The site on heat shock protein HspQ poses a problem of mixed chemistry. Aromatic and aliphatic side chains, spread over loops, strands and a helix, lie beside acidic residues, amides and backbone groups. A binder has to cover the greasy parts without stranding polar groups that would otherwise hydrogen-bond to water. Here the binder is a nanobody, and each mutant is compared with the running best. All structures and binding effects are computed, and none has been measured.

Target sequence: MNTRIAKYGIGQVVRHRLFPFRGVVFDVDPEFASNEEWWRAIPENVRPSKDQPFYHLIADGEDGGYVAYVSEQNLEADDTGQPVKNPQAEQVFVAFDHGRYMPKPRQLN

Starting nanobody: QLQLVESGGGLVQPGGSLRLSCEASGFISSNYLDAWYRQAPGKQRELVAQIISRGKIDYADSVKGRFTISRDNAKNTVYLQMNSLRPEDTAIYYCAKLNLLRPSTRYSYWGKGTPVTVSS

In silico complex, binder last:
Amino acid sequence: MNTRIAKYGIGQVVRHRLFPFRGVVFDVDPEFASNEEWWRAIPENVRPSKDQPFYHLIADGEDGGYVAYVSEQNLEADDTGQPVKNPQAEQVFVAFDHGRYMPKPRQLN
Amino acid sequence: QLQLVESGGGLVQPGGSLRLSCEASGFISSNYLDAWYRQAPGKQRELVAQIISRGKIDYADSVKGRFTISRDNAKNTVYLQMNSLRPEDTAIYYCAKLNLLRPSTRYSYWGKGTPVTVSS
């Protein structure tokens, strides 16, 4: 078993290297943990390896956004400094500051 | 649910040309991979050509230099221009739009196929 350090962290805005996609990371799987039939349908030459981090992303979308699932090999850091256009980001994060989303604090007593 | 409709298949002599079309009904997105696959009798389905967003194009080695994939966004149509056809190109040709960002088969679309026969 290979241990991998995830390149991107929760709250980080990323873009896809192949599509005009932008999203903010809100969860990370250490390896592929999603729909096998979907993965197998991807053309082999662009099918991501299962043995890498996969990211759950709150993503921009034409119809108010969506949640995406993208392998580390297909992501790049976002260089725009802009928030994502998806209202779900407000349910997960408390602020957007200097190009990064801030997670909701744990309750402090 | 959206549909993909292929057309332009048929019977052609070796060395001939065909142009396949794949029209998508009312569906517009930049986050899909457009592809042509083919399947000959008794063989596995194989990728022929693909367009990824922003125009990155890839071809199977067996068709490089003979086939050209293109897209007309105004018509919601993807084309496959097939030149210098050989009997080995005989197959049913399928177009597909695949969502590589949403892990569910409900965001993947396939046409019913158009047959191409290359024989003298």

Numbering is sequential along each chain and follows no antibody scheme, and every edit is in the binder. In the starting model, CDR3 lies across the target's aromatic residues: binder Leu100 meets target Phe19 and Ile42, binder Leu101 sits among target His16, Phe19, Phe21 and Tyr66, and binder Pro103 rests on target Trp38 and Tyr69. CDR2 reaches target Leu18, Phe19 and Asn45, while binder Leu33 and Leu47 cover target Pro43.

The mutant p.Lys56Ile, in CDR2, is predicted to stabilize the complex relative to the start. The lysine has no lasting contact with the target, whereas isoleucine grazes target Leu18. Elsewhere, binder Gln50 gains a hydrogen bond to target Asn45, and binder Ser53 comes off target Phe19. A nonpolar side chain plausibly suits the neighborhood of a leucine better than a charge does, though the shifts around it may matter as much. This mutant becomes the running best.

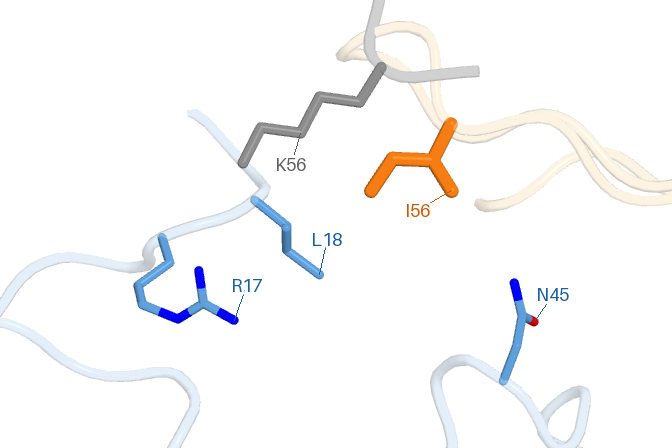
The p.Lys56Ile edit, with the old side chain in gray, the new one in orange, and target Arg17, Leu18 and Asn45 in blue. The close-ups each come from a single predicted structure, whose polar contacts are dashed; the text goes by what most predictions agree on, which may be fewer bonds.

With p.Arg54Thr/p.Leu98Phe, predicted affinity is lower. In CDR2, Arg54 lies against target Leu18, and threonine trades that packing for a hydrogen bond to the same residue's backbone. In CDR3, Leu98 packs against target Pro43, but phenylalanine only brushes target Ala41. Both edits give up packing, and their shares of the loss cannot be separated. Neither is kept.

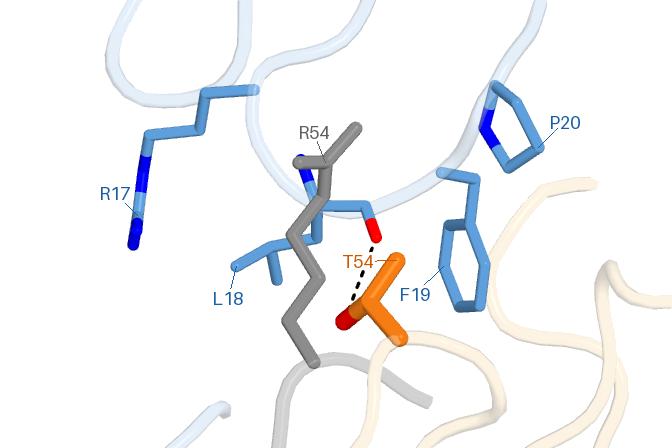
The p.Arg54Thr edit beside target Arg17, Leu18, Phe19 and Pro20.

In CDR3, p.Pro103Met is expected to hurt. Proline contacts target Trp38 and Tyr69, while methionine retains only the tyrosine. A proline ring fits well against aromatic faces and restricts its own backbone, so the flexible replacement probably costs both tryptophan packing and some loop rigidity. Pro103 stays.

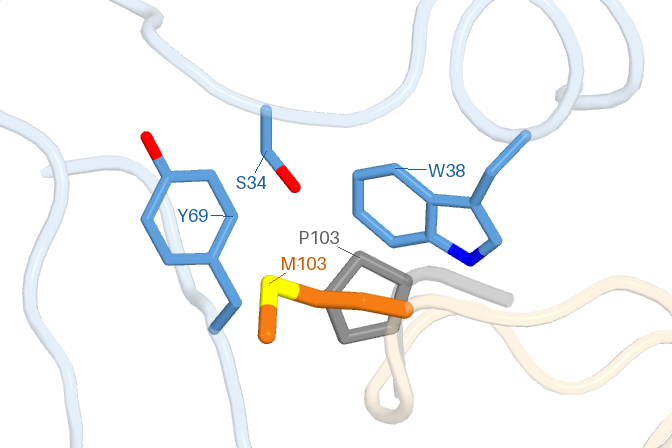
The p.Pro103Met edit with target Ser34, Trp38 and Tyr69.

For p.Ser30Thr/p.Arg54Ala, predicted affinity increases. Ser30 in CDR1 rests on target Pro20, and threonine spreads fainter contacts over target Phe19, Pro20 and Glu62. Alanine at binder position 54 gives up the arginine's packing on target Leu18 and finds no other partner. These contacts do not readily explain the gain, and neither edit can take sole credit. Both enter the running best.

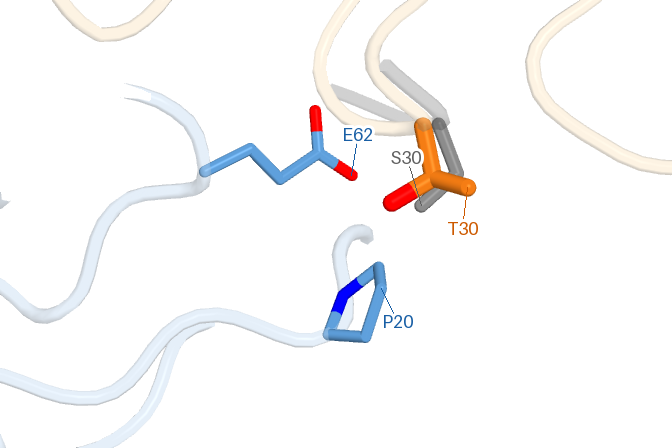
The p.Ser30Thr edit near target Pro20 and Glu62.

The mutant p.Ser29His/p.Pro103Phe is predicted to destabilize the complex greatly. In the running best, Ser29 of CDR1 hydrogen-bonds to target Glu62, and binder Pro103 lies against target Trp38 and Tyr69. The mutant cannot be placed reliably on the target, so its contacts are unknown. Losing the proline is a reasonable suspect given the methionine result, but the histidine may also contribute. Both edits are dropped.

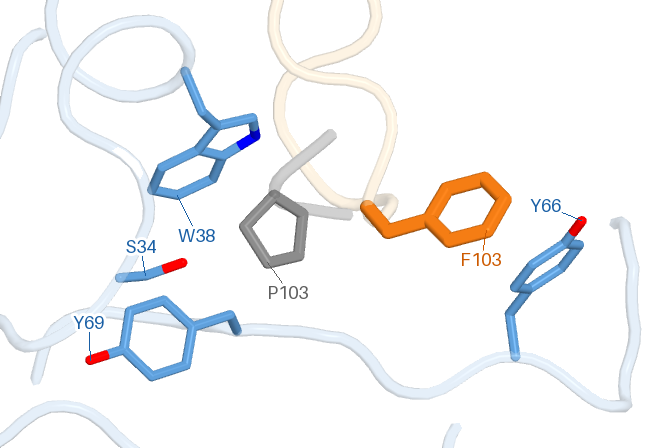
The p.Pro103Phe edit with target Ser34, Trp38, Tyr66 and Tyr69.

With p.Ile28His/p.Leu100Tyr, predicted binding is sharply reduced. Ile28 in CDR1 only skims target Glu62, whereas Leu100 in CDR3 packs against target Phe19 and Ile42. Again the mutant has no trustworthy bound structure. Tyrosine may be too long, and too polar at its tip, for the space that leucine fills, although this pair does not isolate that effect. The running best stands.

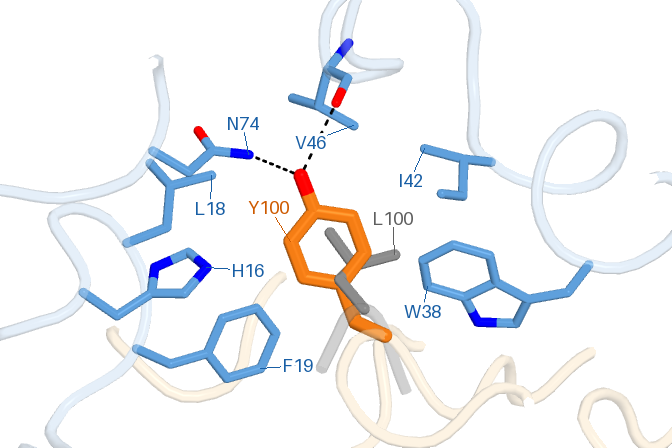
The p.Leu100Tyr edit among target residues including Leu18, Phe19, Trp38 and Ile42.

For p.Thr30Ser/p.Thr105Ser, predicted affinity decreases. Each edit removes a methyl group. Binder position 30 returns to packing on target Pro20 and loses its light touches on target Phe19 and Glu62, while position 105 in CDR3 loses its hold on target Glu37. The lost helix contact is a plausible cause, but either methyl could matter. Both threonines stay.

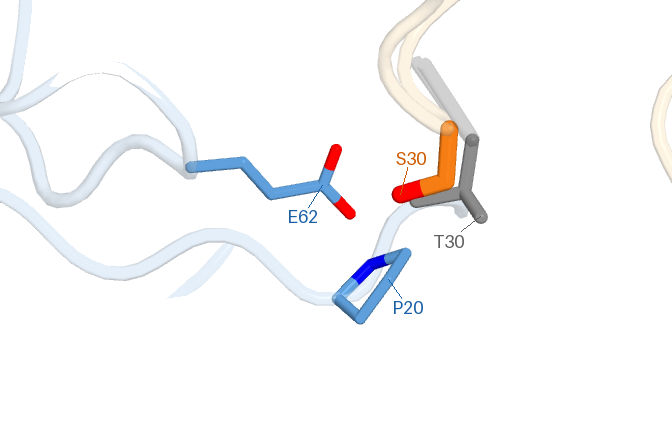
The p.Thr30Ser edit near target Pro20 and Glu62.

The single CDR3 edit p.Asn99Met is expected to hurt severely. Asn99 makes a backbone hydrogen bond with target Trp38, and the methionine mutant yields no dependable pose. A backbone bond could in principle survive a side-chain swap, so that contact alone does not explain the loss. Perhaps the short polar side chain supports a loop shape that methionine disturbs. Asn99 is retained.

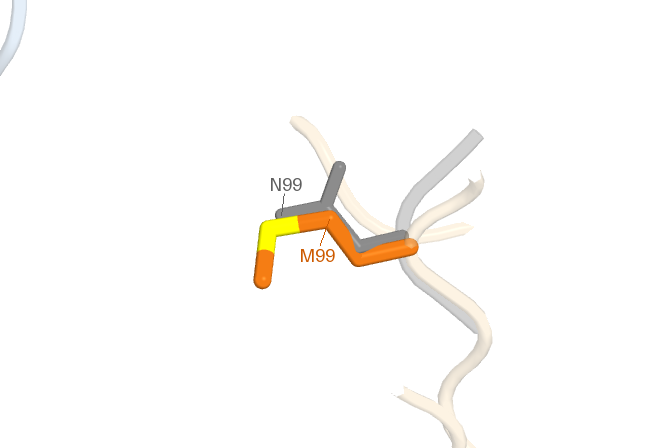
The p.Asn99Met edit, with the mutant laid onto the earlier design's pose and no target residue close enough to be drawn.

With p.Gln50Phe in CDR2, predicted binding is essentially unchanged. Glutamine packs against target Pro43 and hydrogen-bonds to target Asn45. Phenylalanine cannot make that bond, but it covers target Pro43, Asn45 and Val46. The broader packing appears to offset the lost polar interaction, and the running best keeps Gln50.

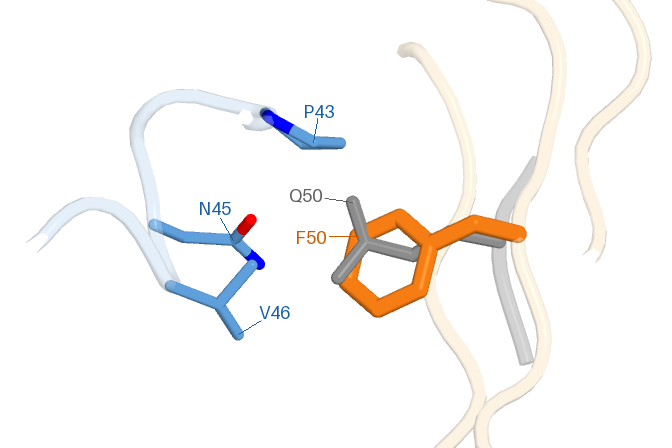
The p.Gln50Phe edit with target Pro43, Asn45 and Val46.

For p.Ser108Asn, near the end of CDR3, predicted affinity is much higher. Serine makes no persistent target contact, while the longer asparagine just reaches Trp38 and Ala41 on the target's helix. Such faint contacts hardly account for so large an effect. The amide might also steady CDR3 in its bound shape, though that is conjecture. The edit joins the running best.

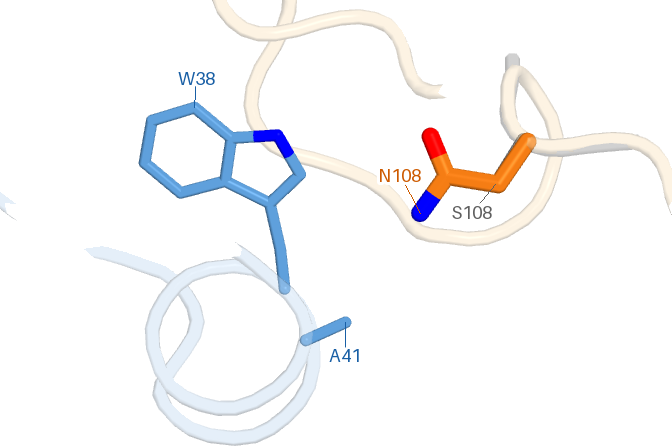
The p.Ser108Asn edit beside target Trp38 and Ala41.

The CDR2 mutant p.Ile52Thr is predicted to destabilize the complex. Threonine keeps isoleucine's contacts with target Leu18 and Phe19 and adds a hydrogen bond to the Leu18 backbone. However, binder Asn31 no longer packs against target Phe19, and framework Leu47 leaves target Pro43. A new hydrogen bond largely replaces one to water, so it may not repay a smaller hydrophobic side chain and looser packing elsewhere. Ile52 stays.

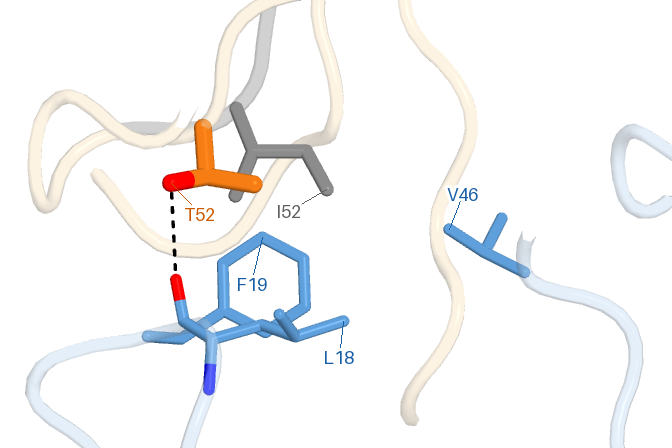
The p.Ile52Thr edit with target Leu18, Phe19 and Val46.

In CDR1, p.Phe27Met leaves predicted affinity about the same. The phenylalanine ring lies against target Asp63, which methionine only grazes. A nonpolar side chain generally gains little from an aspartate, which may be why weakening this contact has no clear cost. The edit is not carried forward.

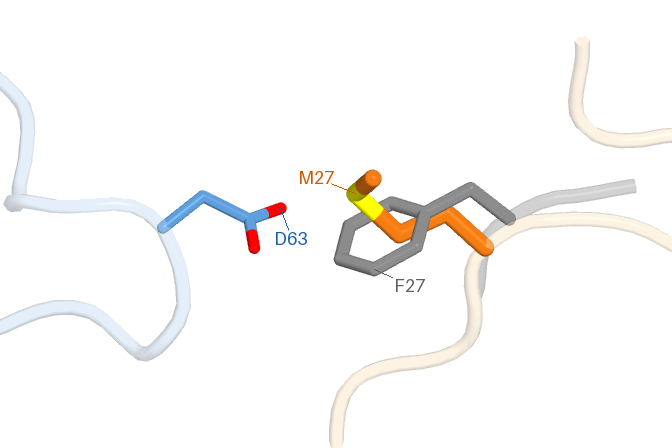
The p.Phe27Met edit next to target Asp63.

With p.Leu33Lys, also in CDR1, predicted affinity decreases steeply. Like leucine, lysine packs against target Pro43, and it adds a hydrogen bond to the backbone of target Ala41. Binder Ser53 regains target Phe19, but binder Asn31 loses it, binder Leu47 parts from target Pro43, and binder Gln50 loses its hydrogen bond to target Asn45. The likely reading is that a charge is costly to bury in this nonpolar patch and unsettles the surrounding fit. Leu33 is kept.

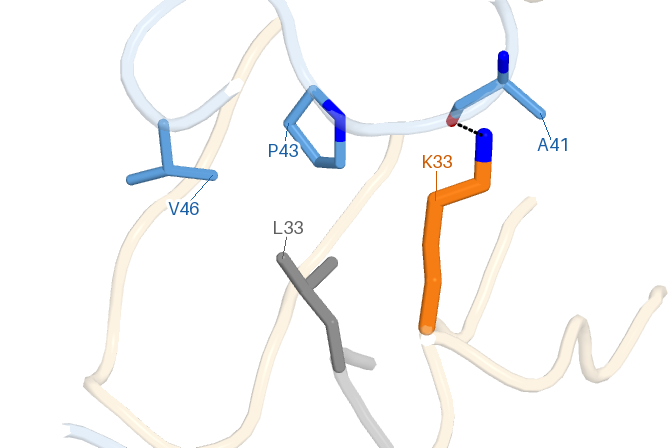
The p.Leu33Lys edit with target Ala41, Pro43 and Val46.

For p.Thr30Tyr, predicted binding is about unchanged. In the running best, binder Thr30 lightly touches target Phe19 and Pro20, and tyrosine makes no stable contact despite its size. Those light touches therefore seem to contribute little. The running best retains threonine.

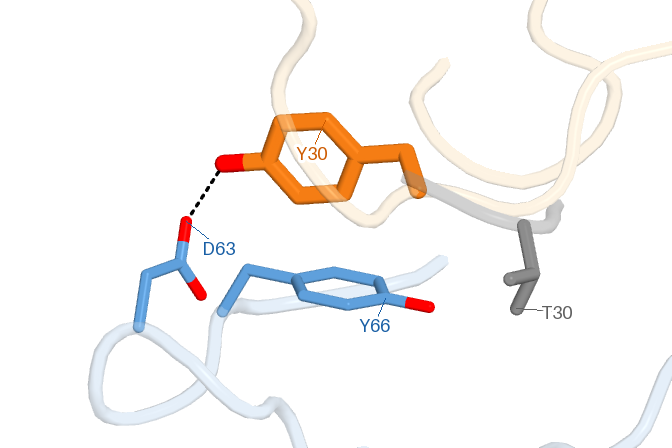
The p.Thr30Tyr edit with target Asp63 and Tyr66, the old binder being laid onto the new pose.

The mutant p.Ile52Ser/p.Asn99Ser is predicted to destabilize the complex strongly. Binder Ile52 packs against target Leu18 and Phe19, whereas serine scarcely reaches the leucine, and binder Asn31 also loses target Phe19. Binder Ser99 preserves the backbone hydrogen bond to target Trp38. Lost hydrophobic packing would agree with the threonine result at position 52, but position 99 is also sensitive to replacement and may share the blame. Neither edit is kept.

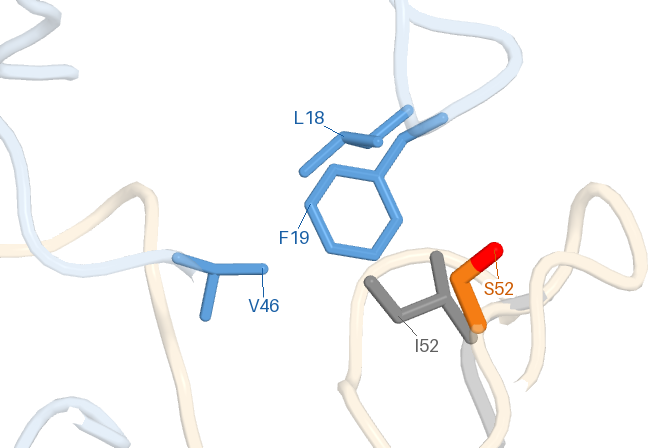
The p.Ile52Ser edit with target Leu18, Phe19 and Val46.

In CDR2, p.Ala54Lys is expected neither to help nor to hurt. Alanine has no regular partner on the target, and lysine reaches out to lie along target Arg17. Any packing benefit may be cancelled by bringing like charges together, or the position may simply matter little. Ala54 stays.

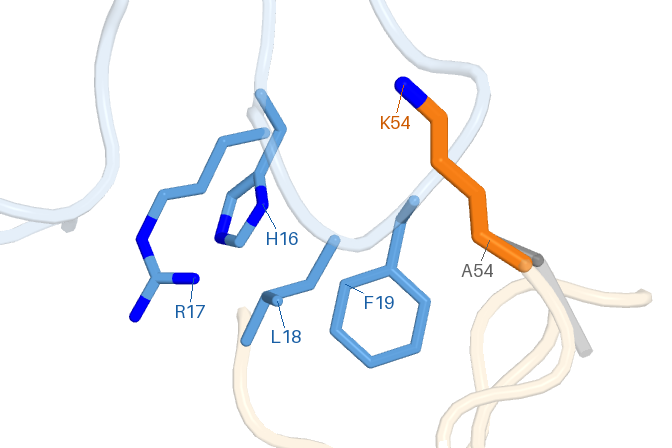
The p.Ala54Lys edit with target His16, Arg17, Leu18 and Phe19.

With p.Ser53Met/p.Asn108Leu, predicted affinity is much lower. Ser53 in CDR2 has no lasting contact, and methionine adds packing on target Phe19 and Pro20. In CDR3, leucine keeps asparagine's light touch on target Ala41 but loses target Trp38. Binder Ile52 gains target Val46, binder Leu98 moves from target Pro43 to Ala41 and Ile42, and binder Asn31 loses target Phe19. Removing Asn108 is a plausible cause, given its large effect alone, but the methionine may also displace its neighbors. Both edits are dropped.

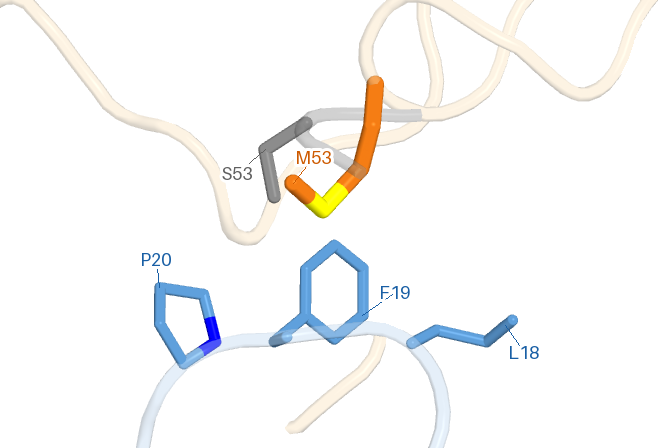
The p.Ser53Met edit with target Leu18, Phe19 and Pro20.

The best design of the series is p.Ser30Thr/p.Arg54Ala/p.Lys56Ile/p.Ser108Asn. Its predicted affinity is much higher than that of the start, and its interface is modelled with confidence.

Final nanobody: QLQLVESGGGLVQPGGSLRLSCEASGFISTNYLDAWYRQAPGKQRELVAQIISAGIIDYADSVKGRFTISRDNAKNTVYLQMNSLRPEDTAIYYCAKLNLLRPSTRYNYWGKGTPVTVSS

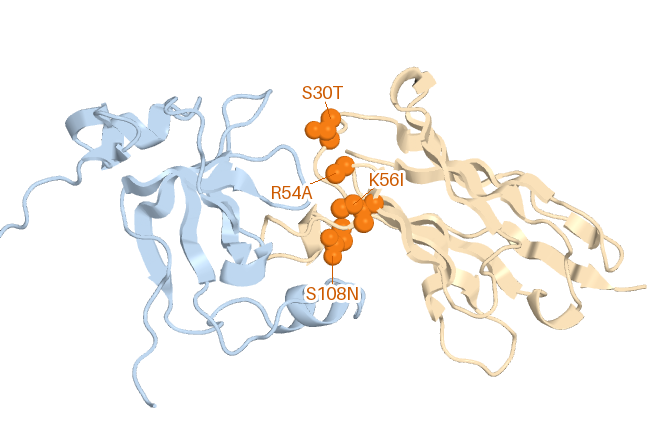
The whole final complex, with the target in pale blue, the binder in pale orange and the side chains that differ from the start as orange spheres.

Against HspQ, the predictions favor a binder whose CDR3 fits the aromatic surface closely. Binder Leu100 and Leu101 cover the region around target Phe19, and backbone hydrogen bonds tie the loop to target Trp38 and Tyr69, although neither leucine is varied alone. Single edits support proline at binder position 103 and asparagine at both 99 and 108. The case for binder Thr105, which lies against target Glu37 and Trp38, rests on a paired edit.

Outside CDR3, the predictions favor aliphatic side chains: binder Leu33 against target Pro43, Ile52 against target Leu18 and Phe19, and Ile56 at the edge of target Leu18. There is more freedom at binder positions 27 (Phe or Met), 30 (Thr or Tyr), 50 (Gln or Phe) and 54 (Ala or Lys). The predictions disfavor lysine at binder position 33, small polar residues at 52, and bulkier replacements at 99 or 103. They also warn against trading hydrophobic packing for a hydrogen bond to the target's backbone, since each mutant that makes this trade has lower predicted affinity.